# Designing a nanobody against 4a-hydroxytetrahydrobiopterin dehydratase

The target is 4a-hydroxytetrahydrobiopterin dehydratase from Limnobacter: MKTPRPPSDWEGEKCRHITAKDQWSLSEIQAQLALFDGWSVQTSAQEGKALSLWRSWQPGQFGAVKAMVDCTCQLADQEDHHPEVTFSYGAIEVHWSTHSAGGISDNDWICAAKLDRLFKGLNSVET

The starting nanobody, numbered sequentially along the chain like the target, is: QVQLAETGGGLVQPGGARTLSCAASESIGFIQKMGWYRQAPGKPRELVAEIIGPDYTRYGDSLKGRFTISRDNAANTVNLQMNNLAPEDTALYYCNAFALTRVGVYDYWGQGTQVTVSS

Predicted structure:
């Protein structure tokens, strides 16, 4: 049984080896999502099975989108856990999933939390 | 150990130009954003210029296009070209970097370099 944890707890972890028994149930995912503003779960149409955790951002300029794509790639390589990324002139959408789990694992929450922190850090420092 | 080293400060006459340089040590990790802030006496620190990712730049509003930031990826260095300097540009200029390391994400700050524009 998995207890919901704030993103700050996930940021401190490293992605690890995952097997099918590490898969999150949809009810566990929904409970955890309450702490992950802006993130959603994509489910299969027929079975309601969790396919990915995803979020989109709209920085509105392609230079910023390119920076966010590069940042996402750097995180993915560092964690050895890679997302699907879709982007356009003013928007980026990122999907995390764990094939070895057959759905969603801790690695997806770790990367979602870290990506949120990274994208926040790309903003100018407030004074 | 110094993570960011600023150079190029000093005394400048009004209307003059100056280039500030900031070199990041290799130990700082993978740099996602790098740039310059400044703080004049009695005023809050403010953004001067920054580069986000490979080539996206932002500038502070008070600068009116007089300043240009550039990055030399081979030297892991960011430069600030300042033109047509005026007394209101007198400030301590800080290099800032935001980096992804193996253990997390960090903001780094230099110790600052003083630019003084004589009246």
């Amino acid at each position: 049984m998995k207890t919901p944890r704030p993103p700050s707890d996930w940021e401190g972890e490293k992605c690890r080896h995952i097997t099918a028994k590490d898969q999150w149930s949809l009810s566990e995912i929904q409970a955890q999502l309450a702490l992950f503003d802006g993130w959603s779960v994509q489910t299969s149409a027929q079975e309601g099975k969790a396919l990915s955790l995803w979020r989109s951002w709209q920085p509105g300029q392609f230079g910023a989108v390119k920076a966010m794509v590069d940042c996402t790639c750097q995180l993915a390589d560092q964690e050895d856990h890679h997302p699907e990324v879709t982007f356009s002139y003013g928007a980026i959408e990122v999907h995390w999933s764990t094939h070895s789990a057959g759905g969603i694992s801790d690695n997806d929450w770790i990367c979602a939390a870290k990506l949120d922190r990274l994208f926040k850090g790309l903003n100018s420092v407030e004074t | 150990q110094v993570q960011l080293a600023e150079t190029g400060g000093g005394l400048v006459q009004p209307g003059g130009a100056r280039t500030l340089s900031c070199a990041a040590s290799e130990s700082i990790g993978f740099i996602q954003k790098m740039g310059w802030y400044r703080q004049a006496p009695g005023k809050p620190r403010e953004l001067v210029a920054e580069i986000i990712g490979p080539d996206y730049t932002r500038y502070g509003d008070s600068l009116k296009g007089r300043f240009t930031i550039s990055r030399d990826n081979a030297a892991n260095t960011v430069n600030l070209q300042m033109n047509n300097l005026a007394p209101e540009d007198t400030a301590l200029y800080y290099c800032n970097a935001f980096a992804l390391t193996r253990v997390g994400v960090y903001d780094y700050w230099g110790q600052g370099t003083q630019v003084t524009v004589s009246s």

All structures and outcomes here come from a structural model, so they are plausible predictions that no measurement has confirmed.

## CDR2 and CDR3

The binder's Tyr56, in CDR2, rests against the target's Gln61, Gly63 and Ala64. What happens when Y56F removes its hydroxyl? The variant ranks worse than the starting design. Phe56 touches the same residues, so the contacts offer little explanation, though a polar tip may suit the neighbouring glutamine.

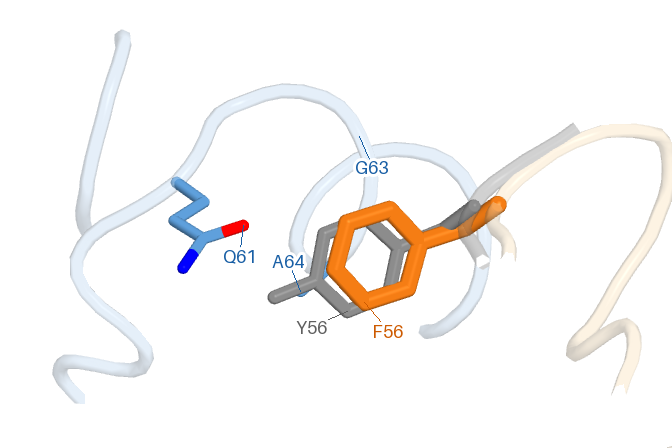
Y56F beside the target's Gln61, Gly63 and Ala64, with the old side chain gray, the new one orange and target residues blue. Dashes in these pictures mark polar contacts in a single prediction; only those that persist from model to model count as bonds in the text.

In CDR3, Thr101 hydrogen-bonds through its backbone to the target's Gln78. How does T101V, similar in shape but nonpolar, fare? It is predicted to be damaging. The backbone bond survives, but the binder's Leu100 loses touch with the target's Gln74 and its Tyr37 with Thr127. Threonine may simply suit these polar surroundings better.

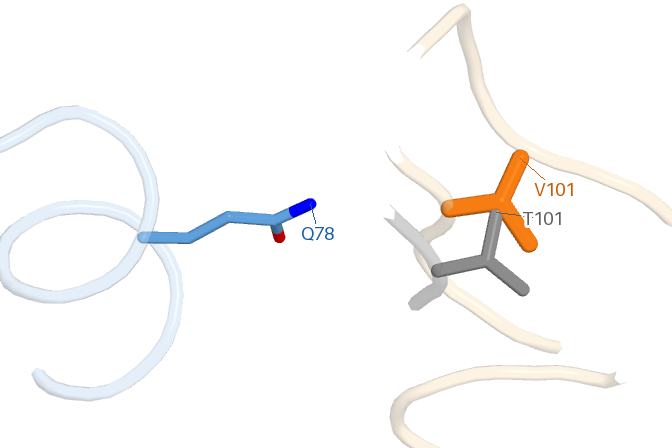
T101V next to the target's Gln78.

What if Y56R puts a long, positive side chain where the tyrosine meets the target's Gln61, Gly63 and Ala64? This variant ranks far worse. The model cannot place it with confidence, so there are no reliable contacts to inspect. A flexible, charged chain may cover this patch less well than a flat ring.

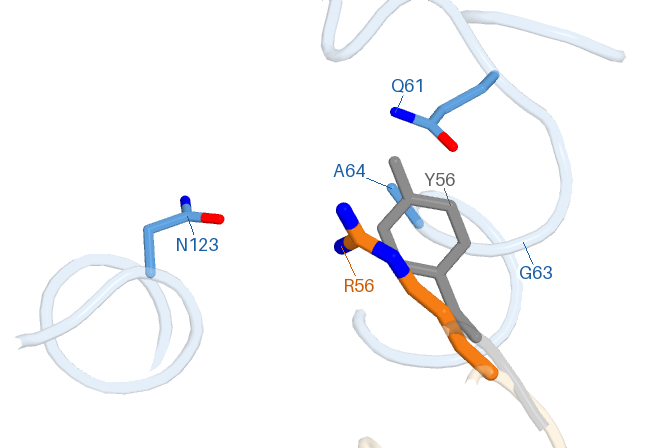
Y56R with the target's Gln61, Gly63, Ala64 and Asn123.

Leu100 in CDR3 lies against the target's Gln74, Leu75, Gln78 and Leu118. What does shortening it with L100V do? The swap is predicted to be advantageous, and the variant becomes the current lead. Val100 keeps Leu118, meets Lys114 and Arg117, and hydrogen-bonds to Gln78 through its backbone. The binder's Gln32, Pro54 and Tyr56 also gain contacts, although its Lys33 and Tyr37 lose hydrogen bonds. The compact side chain probably lets the loop settle differently against the target's helices.

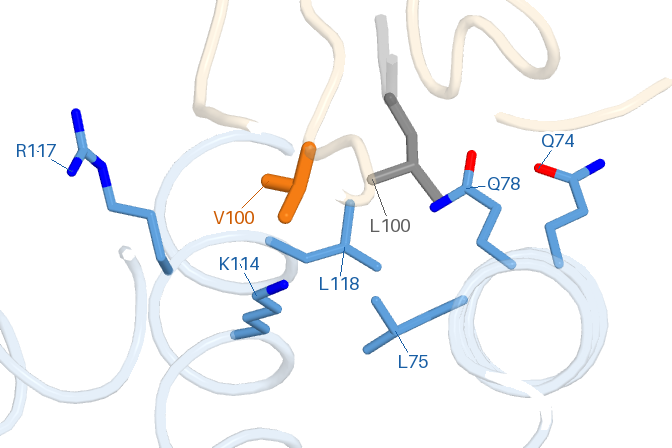
L100V among the target's Gln74, Leu75, Gln78, Lys114, Arg117 and Leu118.

## Across the three loops

Gln32 in CDR1 now touches the target's Cys71 and Leu118. How does Q32Y, with its aromatic ring, compare? It ranks far worse than the current lead. No dependable binding pose emerges, perhaps because the space between these helical residues is too tight for a ring.

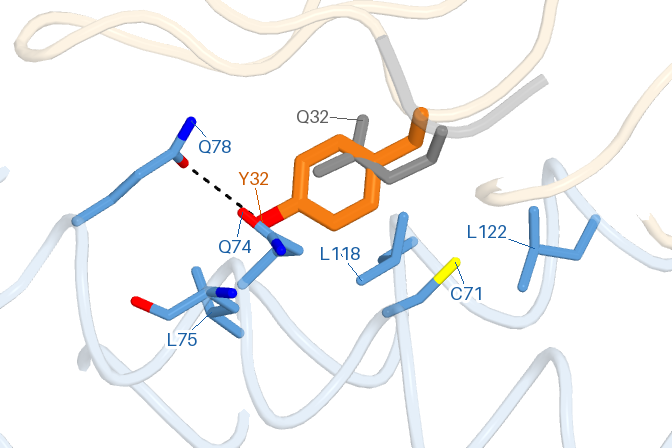
Q32Y near the target's Cys71, Gln74, Leu75, Gln78, Leu118 and Leu122.

Arg102 in CDR3 forms a salt bridge with the target's Glu79, hydrogen-bonds to the backbone of Cys15 and leans on Lys14, while its own backbone bonds to Lys114. Can lysine, in R102K, do the same job? The swap is predicted to be severely damaging, and the pose becomes uncertain. Charge alone seems insufficient: arginine's broad guanidinium group can bridge partners that lysine's amine may not reach together.

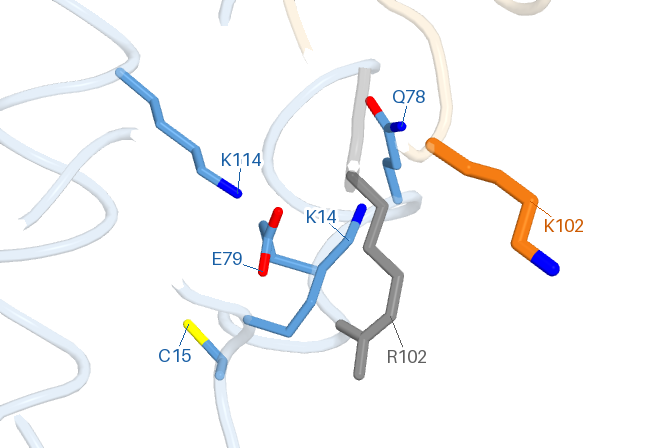
R102K with the target's Lys14, Cys15, Gln78, Glu79 and Lys114.

In the current lead, Tyr56 hydrogen-bonds to the target's Gln61 and covers Gly63, Ala64 and Ala67. What comes of Y56S, which keeps a hydroxyl but drops the ring? The variant ranks far worse. Ser56 bonds to Gln61 and the backbones of Gly63 and Ala64, but Ala67 is out of its reach, the pose shifts, and the binder's Phe30, Gln32 and Pro54 lose contacts. Together with the phenylalanine and arginine variants, this suggests that both ring and hydroxyl matter.

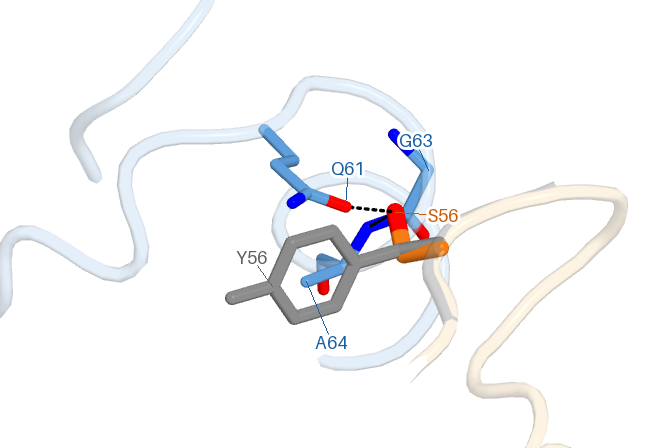
Y56S by the target's Gln61, Gly63 and Ala64, with the old binder laid onto the new pose.

And if R102Y sets a ring in place of the arginine linking the target's Cys15 and Glu79? The prediction is heavily damaging, with no trustworthy placement of the binder. Tyrosine cannot form the salt bridge and, like lysine, presumably fails to reproduce arginine's hydrogen-bond geometry.

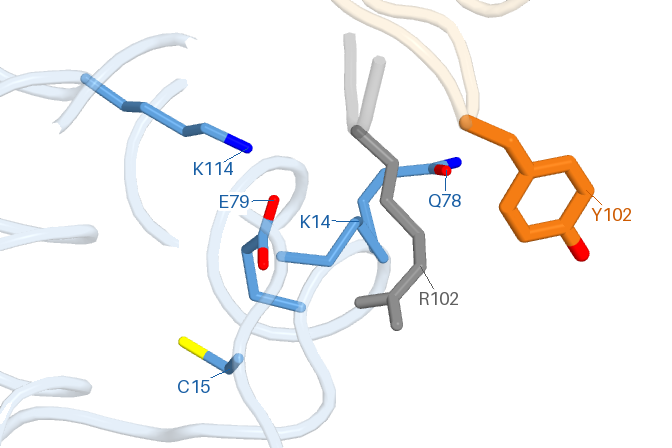
R102Y with the target's Lys14, Cys15, Gln78, Glu79 and Lys114.

Next along CDR3, Val103 only grazes the target's Lys14. What does a negative charge, V103D, do here? It ranks better and is carried forward in the current lead. Asp103 forms a salt bridge with Lys14, which likely turns a marginal contact into a useful one.

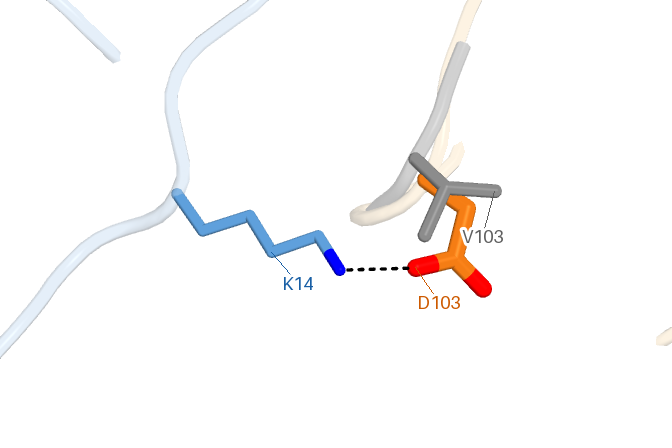
V103D beside the target's Lys14.

The binder's Phe30 touches the target's Gln74, and its Ile52 touches Ala67 and Leu122. What is the effect of changing both, as F30R/I52V? The pair is predicted to be tolerated, ranking about level, and the current lead stays. Arg30 keeps Gln74 and adds a salt bridge to Asp70, while Val52 gives up Ala67. The pose shifts, and the binder's Tyr56 loses its bond to Gln61. Gains and losses may cancel, but the swaps cannot be judged separately.

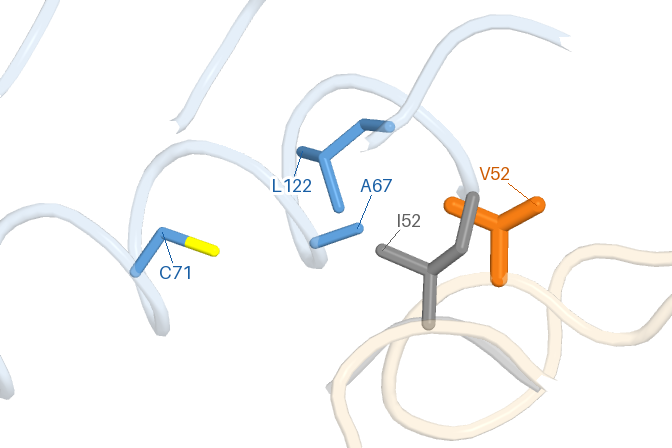
I52V near the target's Ala67, Cys71 and Leu122.

Val100 sits against the target's Lys114, Arg117 and Leu118. How does V100I, just one carbon larger, rank? Far worse. Ile100 keeps those neighbours and makes a backbone hydrogen bond to Gln78, so the contacts do not explain the drop. Since leucine also ranks below valine, a tight size limit is plausible.

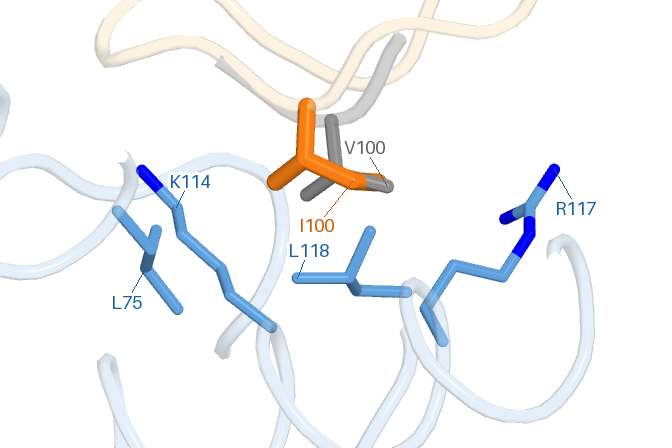
V100I among the target's Leu75, Lys114, Arg117 and Leu118.

## The CDR2 turn

The binder's Gly53 just brushes the target's Cys71, while Tyr56 bonds to Gln61 and covers Gly63, Ala64 and Ala67. What follows from G53A/Y56F? The combination is predicted to be strongly damaging. The pose shifts, Ala53 meets Gly63, and Phe56 retains only its packing with Gln61 and Ala64. The lost hydroxyl may contribute, but this variant cannot divide the blame.

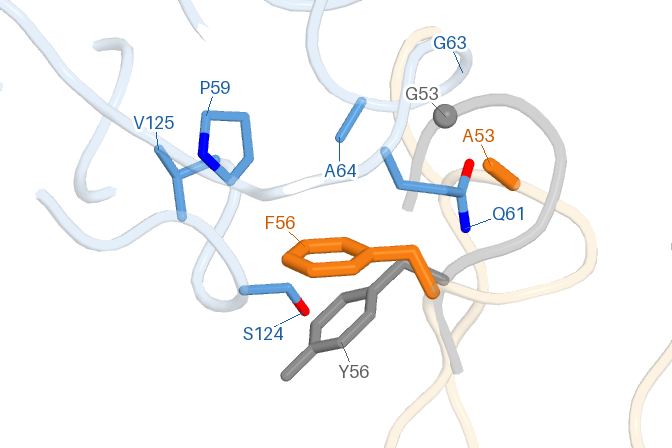
G53A/Y56F near the target's Gln61, Gly63 and Ala64, with the old binder laid onto the new pose.

What about G53A alone, adding a methyl to the glycine near the target's Cys71? This too ranks far worse, so the alanine is enough to do harm. It again meets Gly63 in a shifted pose, and the binder's Tyr56 loses Ala67 while Val100 loses Lys114. The turn probably needs glycine's small size or backbone freedom.

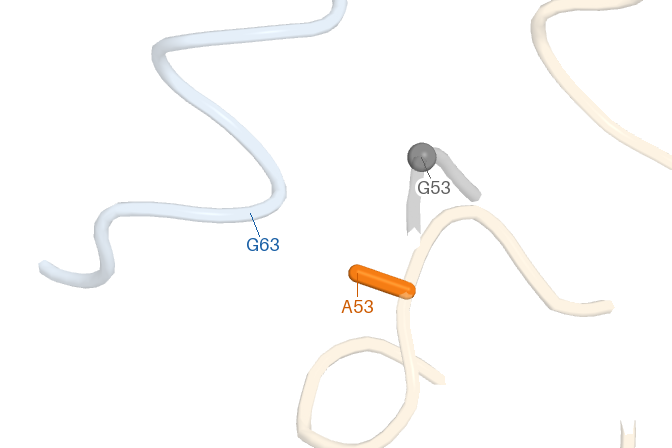
G53A by the target's Gly63, with the old binder laid onto the new pose.

## CDR1 and the neighbouring loops

In CDR1, Gly29 has no lasting contact with the target, and Gln32 touches its Cys71 and Leu118. How does G29S/Q32N fare? The pair is predicted to be advantageous, and both swaps join the current lead. The shorter Asn32 keeps the same partners, while the backbones of Ser29 and Phe30 now hydrogen-bond to the target's Gln74. The loop may sit more snugly against the helix, though neither swap can be credited alone.

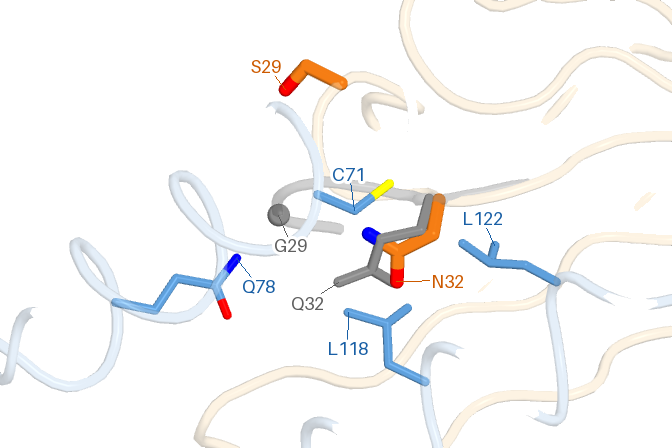
G29S/Q32N with the target's Cys71, Gln78, Leu118 and Leu122.

What happens when V100Y brings a ring to the valine's site by the target's Lys114, Arg117 and Leu118? The variant ranks far worse. Tyr100 adds contact with Leu75 and a hydrogen bond to Glu11, but the pose shifts and CDR1 loses its backbone bonds to Gln74. As with leucine and isoleucine, extra bulk appears to be the problem.

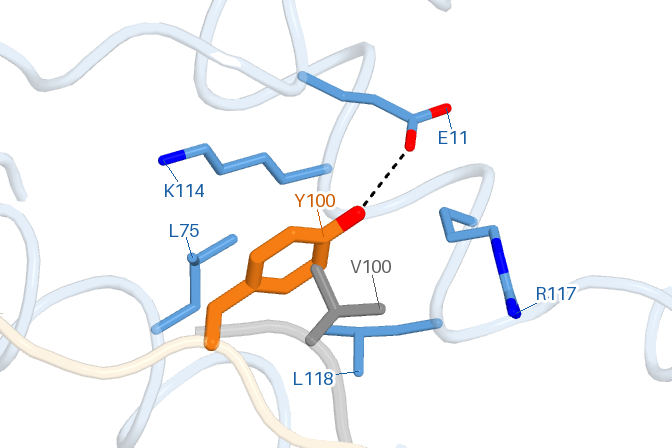
V100Y among the target's Glu11, Leu75, Lys114, Arg117 and Leu118.

Gly53 now makes no consistent contact, and Tyr56 still bonds to the target's Gln61 while covering Gly63, Ala64 and Ala67. Where does G53D/Y56F land? It is predicted to be very damaging. Asp53 sits close to the target's like-charged Asp70, and Phe56 keeps the packing but loses the hydrogen bond. Repulsion, the loss of glycine and the missing hydroxyl could all contribute.

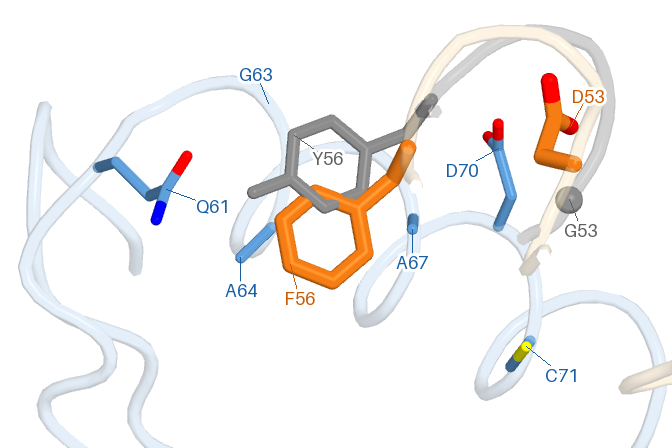
G53D/Y56F near the target's Gln61, Gly63, Ala64, Ala67, Asp70 and Cys71.

The binder's Val100 meets the target's Lys114, Arg117 and Leu118, and its Arg102 engages Lys14, Cys15, Gln78, Glu79 and Lys114. What does V100T/R102P do to this stretch? It ranks far worse. Thr100 hydrogen-bonds to Gln78 but keeps only Leu118 of valine's partners, and Pro102 retains just the backbone bond to Lys114. Losing arginine's network is a likely cause, given the other variants at 102, but threonine's share is unknown.

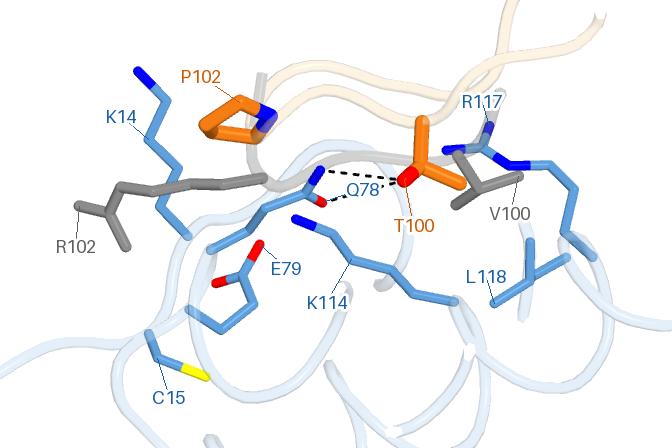
V100T/R102P with the target's Lys14, Cys15, Gln78, Glu79, Lys114, Arg117 and Leu118.

## The whole interface

The best design carries G29S/Q32N/L100V/V103D and ranks far better than the start, with a confidently predicted interface. Its sequence is: QVQLAETGGGLVQPGGARTLSCAASESISFINKMGWYRQAPGKPRELVAEIIGPDYTRYGDSLKGRFTISRDNAANTVNLQMNNLAPEDTALYYCNAFAVTRDGVYDYWGQGTQVTVSS

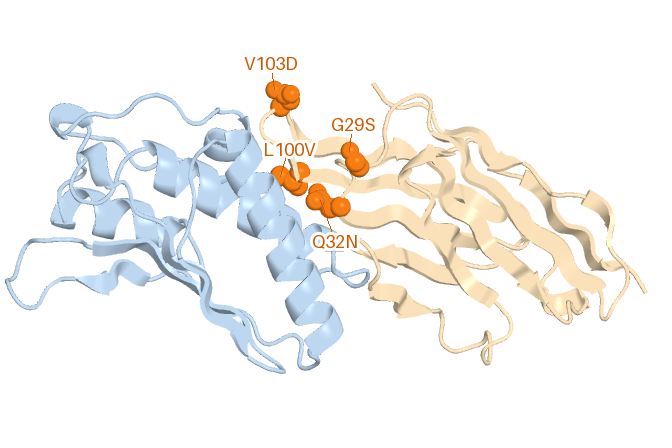
The final complex, with the target pale blue, the binder pale orange and the side chains that differ from the start as orange spheres.

In CDR3, the predictions favor a compact valine at 100 against the target's Lys114, Arg117 and Leu118, and threonine at 101 beside Gln78. They favor arginine at 102 to link the target's Cys15 and Glu79, and aspartate at 103 to pair with Lys14.

In CDR2, they favor glycine at 53 and tyrosine at 56, with its ring over the target's Gly63, Ala64 and Ala67 and a hydrogen bond to Gln61. In CDR1, Ser29 and Asn32 are favored as a pair, with the loop's backbone bonded to the target's Gln74. The binder's Lys33, Ile52, Arg58 and Phe98 complete the modelled interface around the target's Leu118, Gly121 and Leu122, though none is tested alone.

The predictions argue against extra bulk at binder positions 32, 53 and 100, against replacing Tyr56 or Arg102, and probably against a negative charge near the target's Asp70. New hydrogen bonds are not enough when they come at the cost of the loops' overall fit.